Biochemist: The target is a cupin type-2 domain-containing protein: MRDFPEFMKSSLNRISSKEQNTKDIEGYFYNGADGSQMAFWTCHSDRISKKHTHEFVEYMVCVSGQYTVIMNDKEYVLNPGDEILIPKGTEQWGKCIAGTRTIHAFGGKRIHGESES

The starting nanobody, numbered sequentially along its chain, is: QVQLVESGGGVVQPGRSLRLSCAASGFTLSSANSGWYRQAPGKQRELVARILGGGGDTNYADSVKGRFTISRDNSKNTMYLQMNSLKPEDTAVYYCAALAFPPGRPLKDYWGQGTQVTVSS

A model of the two together, with the target as the first chain:
Amino acid sequence: MRDFPEFMKSSLNRISSKEQNTKDIEGYFYNGADGSQMAFWTCHSDRISKKHTHEFVEYMVCVSGQYTVIMNDKEYVLNPGDEILIPKGTEQWGKCIAGTRTIHAFGGKRIHGESES
Amino acid sequence: QVQLVESGGGVVQPGRSLRLSCAASGFTLSSANSGWYRQAPGKQRELVARILGGGGDTNYADSVKGRFTISRDNSKNTMYLQMNSLKPEDTAVYYCAALAFPPGRPLKDYWGQGTQVTVSS
Repeated sequence: MRDFPEFMKSSLNRISSKEQNTKDIEGYFYNGADGSQMAFWTCHSDRISKKHTHEFVEYMVCVSGQYTVIMNDKEYVLNPGDEILIPKGTEQWGKCIAGTRTIHAFGGKRIHGESES
Repeated sequence: QVQLVESGGGVVQPGRSLRLSCAASGFTLSSANSGWYRQAPGKQRELVARILGGGGDTNYADSVKGRFTISRDNSKNTMYLQMNSLKPEDTAVYYCAALAFPPGRPLKDYWGQGTQVTVSS
């Protein structure tokens, strides 16, 4: 995938800039009936995320570009087609090059809305 | 077979309230992100309020925050917009929409026909 499909580019699915830690990232998400979420992100520039921890498991796939996950004092480089599982409660951060696209499955709620931070 | 039907529009004075309803059929509303858009004459359609599938978290445009409340009744497959403290600038056709993947239909936004809200003296 080179860009988001038309069905994904709905304002109903857009991840707000307030829920993203950097400029030049574009994202869309879907909710599972069980409270899980799936998110699709494109980094339009090189970026480094803040360290963070989730109260749920995260599964991530790199679609294009390169995403590096840092956790447990190790770097995990994801090229297109590579995947990683990040266990619940794991402190992580990441870095990517411009044009990197990733798909994330969260075992819980990552995107909340403006009323929560 | 997918249908979204708005109701509850009308003409009201500034400062009054209206409640819009959106009855959905052909898909489960609680499994989709859904919301209300509005379009004033000569303007682009804008998202006013959104309610997420699953847990039902909500988002609002800054222009309506604190005055409008979106909600969903899953047992009736119906979404609502409570509009309080209405202003003339809220005058628009209001549309409900949902991003849905009904059986045998494309994954896309599905739209209602719209209901007119007019706020004037």

Structural biologist: Every structure and binding outcome here is computed, and none is measured.

Biochemist: Gain, loss or no change from G54I and G55S in the binder?

Structural biologist: A predicted gain. Neither CDR2 glycine has a steady partner, whereas I54 grazes target N31, G32 and A33, and S55 brushes target K109. Binder D57 also adds a hydrogen bond to the target's G113 backbone. Replacing flexible glycines may steady the loop, though neither substitution can be credited alone. This variant becomes the incumbent, the design that subsequent substitutions build on.

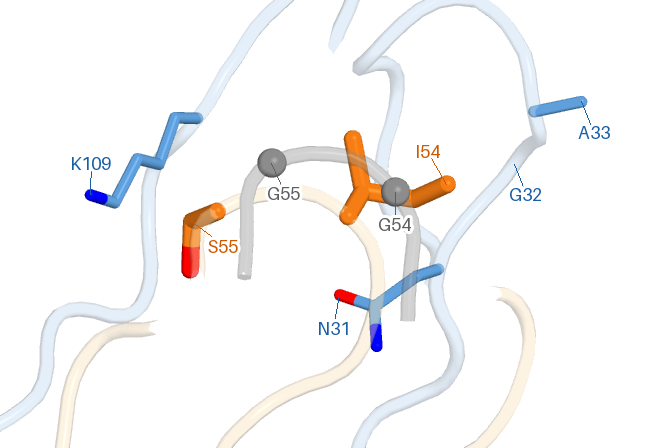
G54I and G55S beside target N31, G32, A33 and K109, with old side chains gray, new ones orange and target residues blue. The close-ups each come from a single predicted structure, whose polar contacts are dashed; the text goes by what most predictions agree on, which may be fewer bonds.

Biochemist: Does the variant with L52I and D57N lose affinity for the target?

Structural biologist: Yes, a large loss is predicted, with no reliable binding pose. In the incumbent's CDR2, L52 rests against target F29 and D57 forms a salt bridge with target K109. Asparagine removes the charge and isoleucine branches closer to the backbone, so either could spoil the fit.

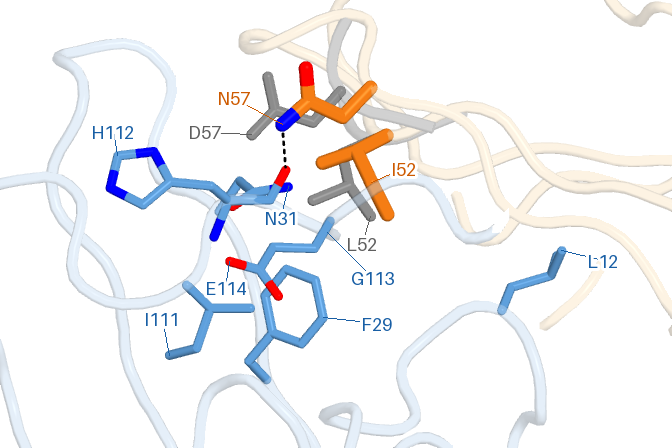
L52I and D57N near target F29, N31, H112 and G113.

Biochemist: Verdict on R50S with L99D?

Structural biologist: Strongly detrimental in the prediction. CDR2's R50 hydrogen-bonds to the backbone of target S11, L12 and R14, while CDR3's L99 lies against target S10, L12 and N13. The variant cannot be placed with confidence. Serine presumably lacks the reach, and aspartate puts a charge beside a hydrophobic leucine.

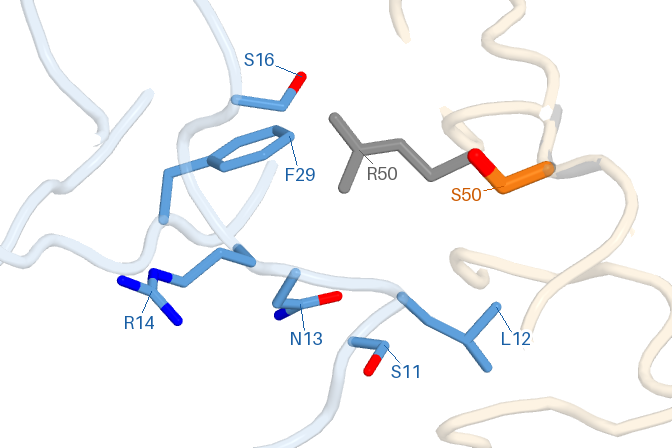
R50S, overlaid on the incumbent's pose, near target S11, L12 and R14.

Biochemist: Would a variant with R50K and A97S outcompete the incumbent?

Structural biologist: No, it is expected to lose. K50 still touches target L12 and bonds to the G113 backbone, but gives up arginine's bonds to S11, L12 and R14. Binder L47 also loses its packing against target S11. CDR3 position 97 only skims target L12 either way. Positive charge alone may be insufficient at 50, since lysine lacks arginine's spread of hydrogen-bond donors.

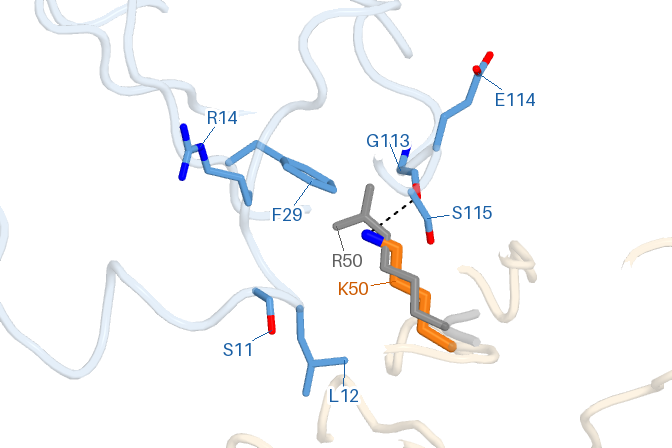
R50K among target S11, L12, R14 and G113.

Biochemist: Is the variant with N33I, R50Q and A97Y worse at binding than the incumbent?

Structural biologist: Yes, far worse as modelled, and its placement is uncertain. CDR1's N33 hydrogen-bonds to target N13, N31 and the L12 backbone, which an isoleucine side chain cannot do. Glutamine shortens the reach of binder position 50, and tyrosine at 97 may crowd target L12. Any of these could contribute.

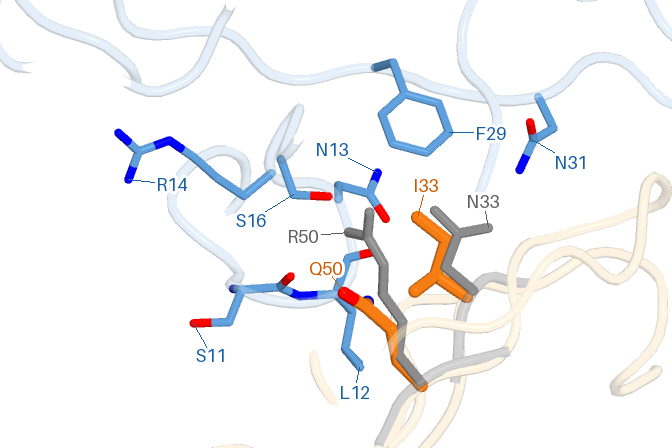
N33I and R50Q, overlaid on the incumbent's pose, near target L12, N13, R14 and N31.

Biochemist: What happens when the binder carries S34G and D57T?

Structural biologist: Predicted binding deteriorates, and no dependable pose emerges. CDR1's S34 only grazes target L12, whereas D57 engages target K109 and G113. Threonine cannot keep the salt bridge, and glycine might loosen the backbone beside binder N33.

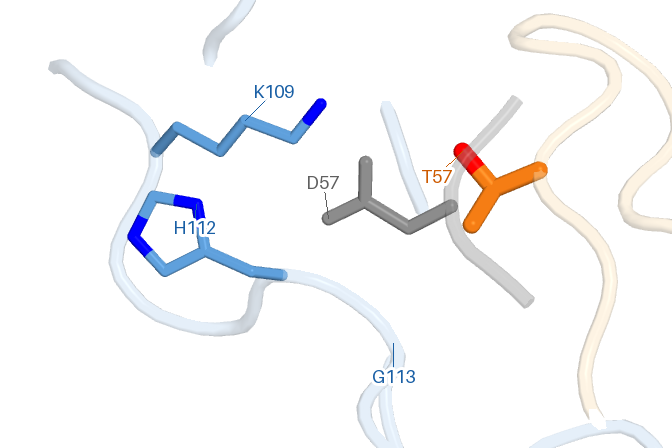
D57T beside target K109, H112 and G113.

Biochemist: Gain, loss or no change from N33D, I54Y and D57Q?

Structural biologist: A large computed loss. Aspartate at 33 cannot donate hydrogen bonds as asparagine does, and glutamine at 57 has no charge to pair with target K109. Tyrosine enlarges a side chain that lightly touches target N31, G32 and A33, but without a trustworthy pose its effect is unclear.

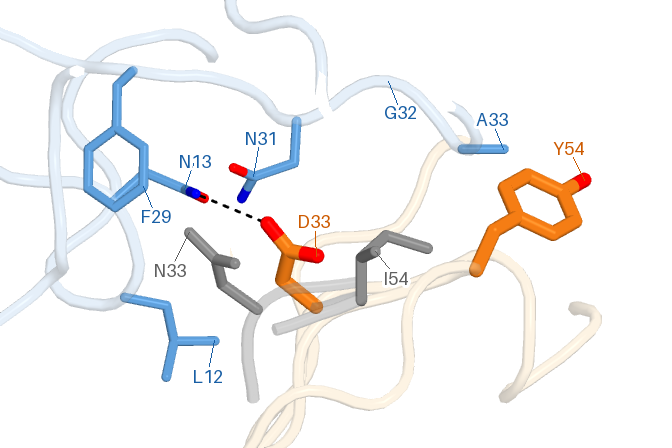
N33D and I54Y near target L12, N13, N31 and A33.

Biochemist: Does the variant with I54M and L107T lose affinity?

Structural biologist: Yes, predicted affinity falls sharply. In the incumbent, CDR3's L107 leans on target F7, and a small, polar threonine probably covers that ring poorly. Methionine also adds flexibility at the light contact made by I54. The variant has no convincing pose, and the two effects cannot be separated.

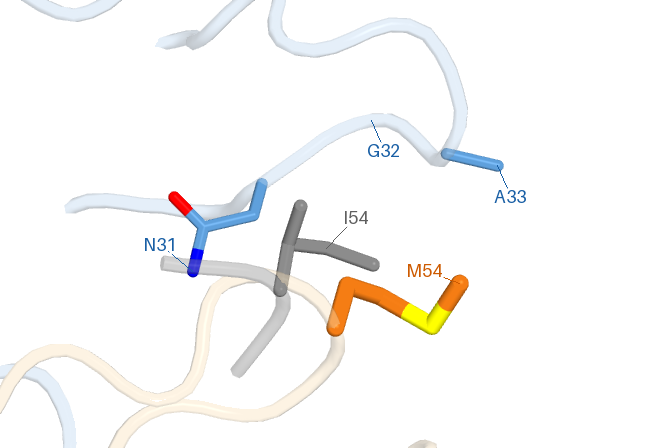
I54M beside target N31, G32 and A33.

Biochemist: Verdict on S31T, I54Y and N59G?

Structural biologist: Beneficial, by prediction, and this becomes the incumbent. Y54 settles against target N31, G32 and A33, which isoleucine only brushed, while CDR1 position 31 still has no steady partner. Binder R50 gains bonds to the backbone of target G113 and E114, perhaps because glycine at CDR2 position 59 makes room. In exchange, binder N33 loses its bond to target N31, and binder D57 lets go of target G113.

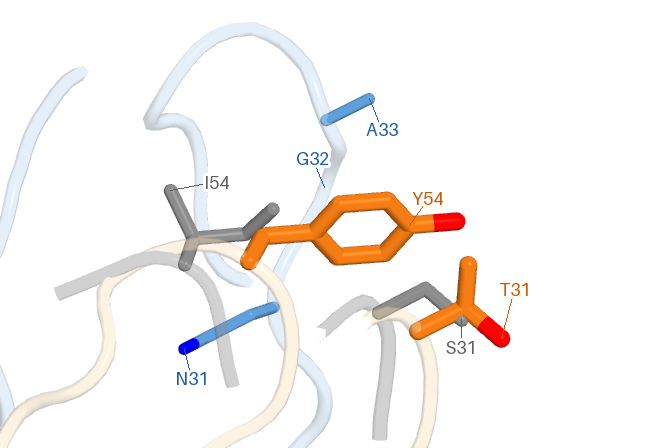
I54Y and S31T, with target N31, G32 and A33.

Biochemist: Would a variant with Y54K, G59E and D109Y outcompete the incumbent?

Structural biologist: No, it is predicted to lose by a wide margin, with no settled pose. It gives up the ring at 54 and the CDR3 aspartate that hydrogen-bonds to target S10. Glutamate at 59 may also crowd the target loop from G113 to S115.

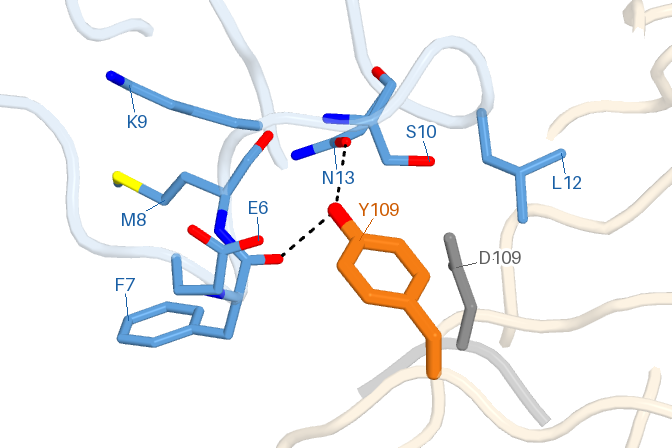
D109Y near target F7, S10 and L12.

Biochemist: Is the variant with G59N and D109E worse at binding than the incumbent?

Structural biologist: Yes, it is modelled as worse. N59 presses against target G113 and E114, and E109 keeps the bond to target S10 while reaching L12. However, binder R50 loses its hold on target G113, and binder N33 its bond to target N13. Those may matter more than the added contacts, although binder D57 regains G113, so the explanation is incomplete.

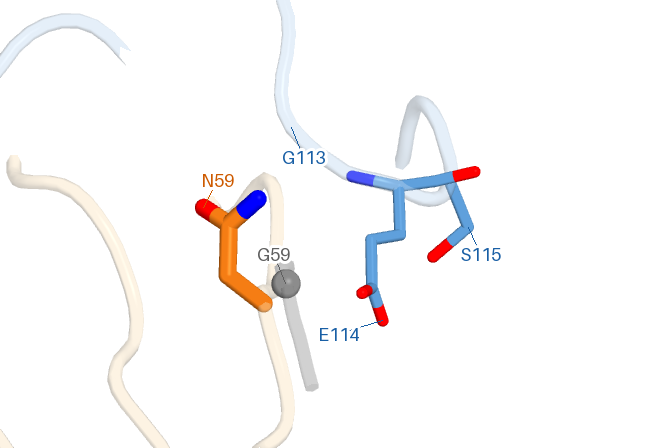
G59N beside target G113, E114 and S115.

Biochemist: What happens to binding with L52G and D57Y?

Structural biologist: It is expected to deteriorate badly. L52 sits against target F29 and G113, and glycine keeps neither contact. Y57 reaches target F29, H112 and G113 and bonds to the L12 backbone, but the salt bridge to K109 is gone. The ring apparently cannot replace both leucine and aspartate.

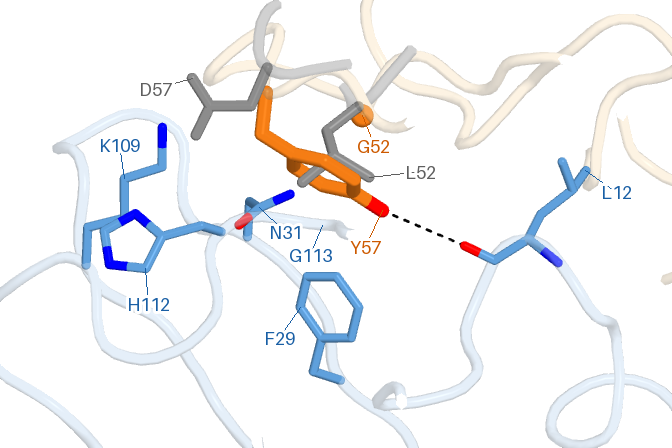
D57Y and L52G among target L12, F29, K109, H112 and G113.

Biochemist: Gain, loss or no change from A97Y and L107V?

Structural biologist: A large predicted loss, leaving the binding arrangement unresolved. Binder A97 just reaches target L12, and there may be no room there for tyrosine. Valine stays hydrophobic at 107 but may be too short to meet target F7.

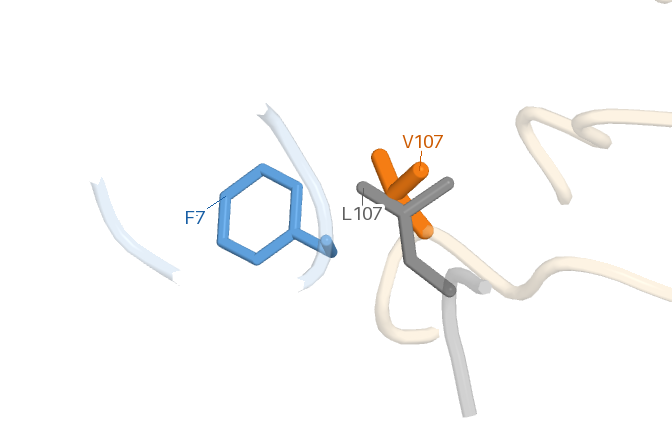
L107V, overlaid on the incumbent's pose, beside target F7.

Biochemist: Does the variant with Y54I and L99V lose affinity?

Structural biologist: No, it gains predicted affinity and becomes the incumbent. I54 keeps packing against target N31 and A33, though not G32. V99 contacts target L12 and N13, where the preceding design's leucine packed only against N13. Binder N33 also nestles against target N13 and recovers its bond to N31. The compact valine may let this patch fit more closely, but its effect is not isolated.

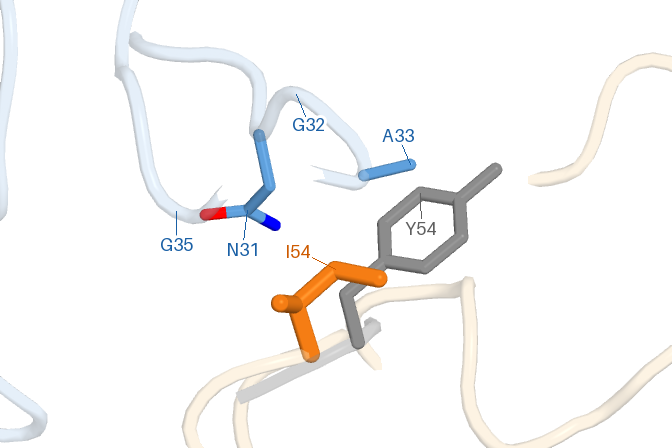
Y54I beside target N31, G32, A33 and G35.

Biochemist: Verdict on A97F with L107Y?

Structural biologist: Very detrimental as computed, with no well-defined complex. Rings replace the alanine near target L12 and the leucine against target F7. Aromatic side chains can suit such partners, but here their bulk may obstruct the approach. Every variant with a ring at 97 fares poorly, though always alongside other substitutions.

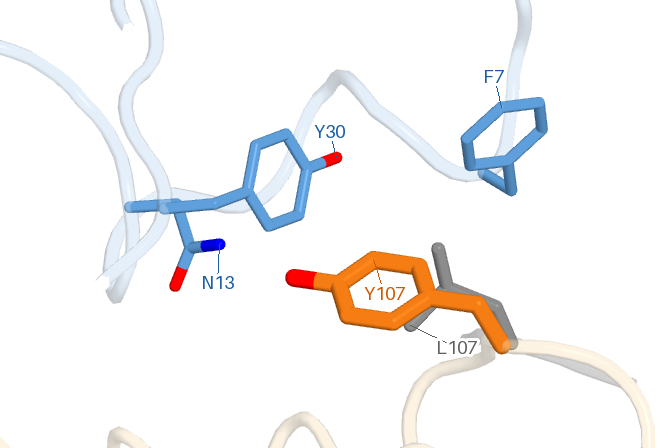
L107Y, overlaid on the incumbent's pose, near target F7, N13 and Y30.

Biochemist: Would a variant with I54Y, G59N and D109L outcompete the incumbent?

Structural biologist: No, the prediction has it losing. Y54 adds contact with target G32, N59 bonds to the target's G113 backbone, and L109 trades the bond to target S10 for packing against F7. Binder Y37 picks up S10, but binder N33 exchanges its bonds to target L12 and N31 for the F29 backbone. That rearrangement may outweigh the new contacts.

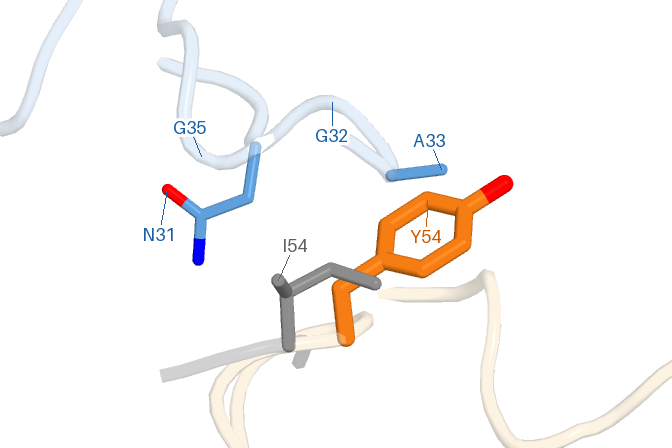
I54Y beside target N31, G32, A33 and G35.

Biochemist: Is the variant with L29F and N33Q worse at binding than the incumbent?

Structural biologist: Yes, much worse in the prediction, with no reliable placement. Glutamine keeps the amide, but its extra length probably misaligns the bonds N33 makes to target L12, N13 and N31. Binder L29 has no steady target contact, so phenylalanine might act indirectly, through the shape of CDR1.

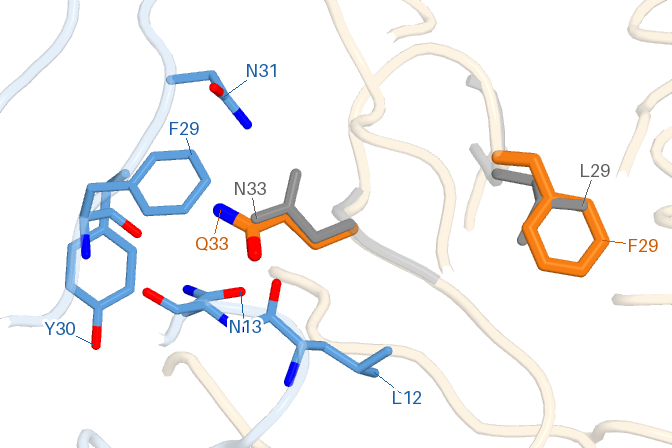
N33Q and L29F, overlaid on the incumbent's pose, with target L12, N13 and N31.

Biochemist: What happens when the binder carries R50Y and D109S?

Structural biologist: Modelled binding deteriorates greatly, and the pose becomes uncertain. The incumbent's R50 links the target backbone at L12 and R14 to that at G113 and E114, which tyrosine is unlikely to reproduce. Serine at 109 may also fall short of target S10.

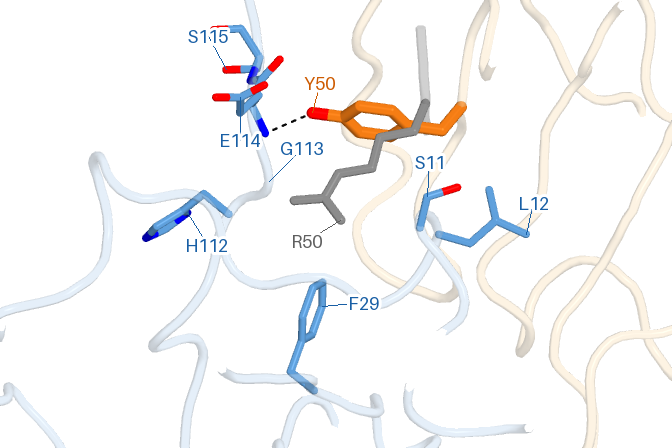
R50Y among target L12, F29, G113 and E114.

Biochemist: Which design comes out best, and what does this target want from a binder?

Structural biologist: The last incumbent, which carries S31T, G54I, G55S, N59G and L99V and is predicted to bind far better than the start: QVQLVESGGGVVQPGRSLRLSCAASGFTLSTANSGWYRQAPGKQRELVARILGISGDTGYADSVKGRFTISRDNSKNTMYLQMNSLKPEDTAVYYCAAVAFPPGRPLKDYWGQGTQVTVSS

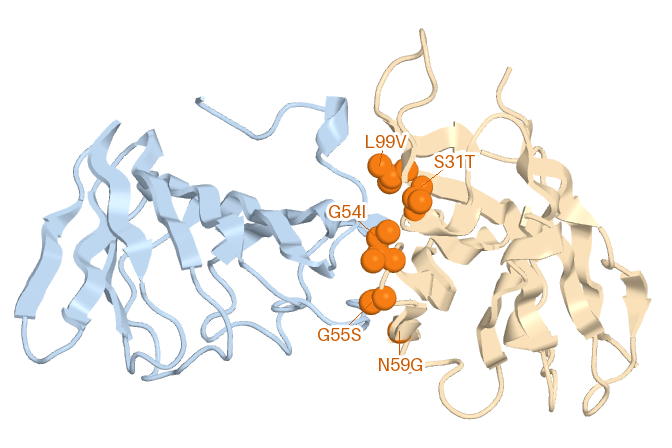
The whole final complex, with the target pale blue, the binder pale orange and side chains that differ from the start as orange spheres.

Structural biologist: The predictions favor precise hydrogen bonding around target L12. On the binder, that means asparagine at 33 and arginine at 50 to grip exposed backbone, with aspartates at 57 and 109 for target K109 and S10.

They also favor well-fitted hydrophobic packing: binder L52 on target F29, L107 on target F7, V99 on target L12 and N13, and framework Y37 and L47 around target S11. Isoleucine and tyrosine at 54 both appear in improved designs, while glycine at 59 seems to leave room for target G113, bonding to it backbone to backbone in the final design.

They disfavor variants that replace N33 or R50, neutralize D57, put a ring at 97, or alter L52, L107 or D109, even conservatively. Because substitutions always come in groups, these preferences are inferred from combinations rather than established position by position.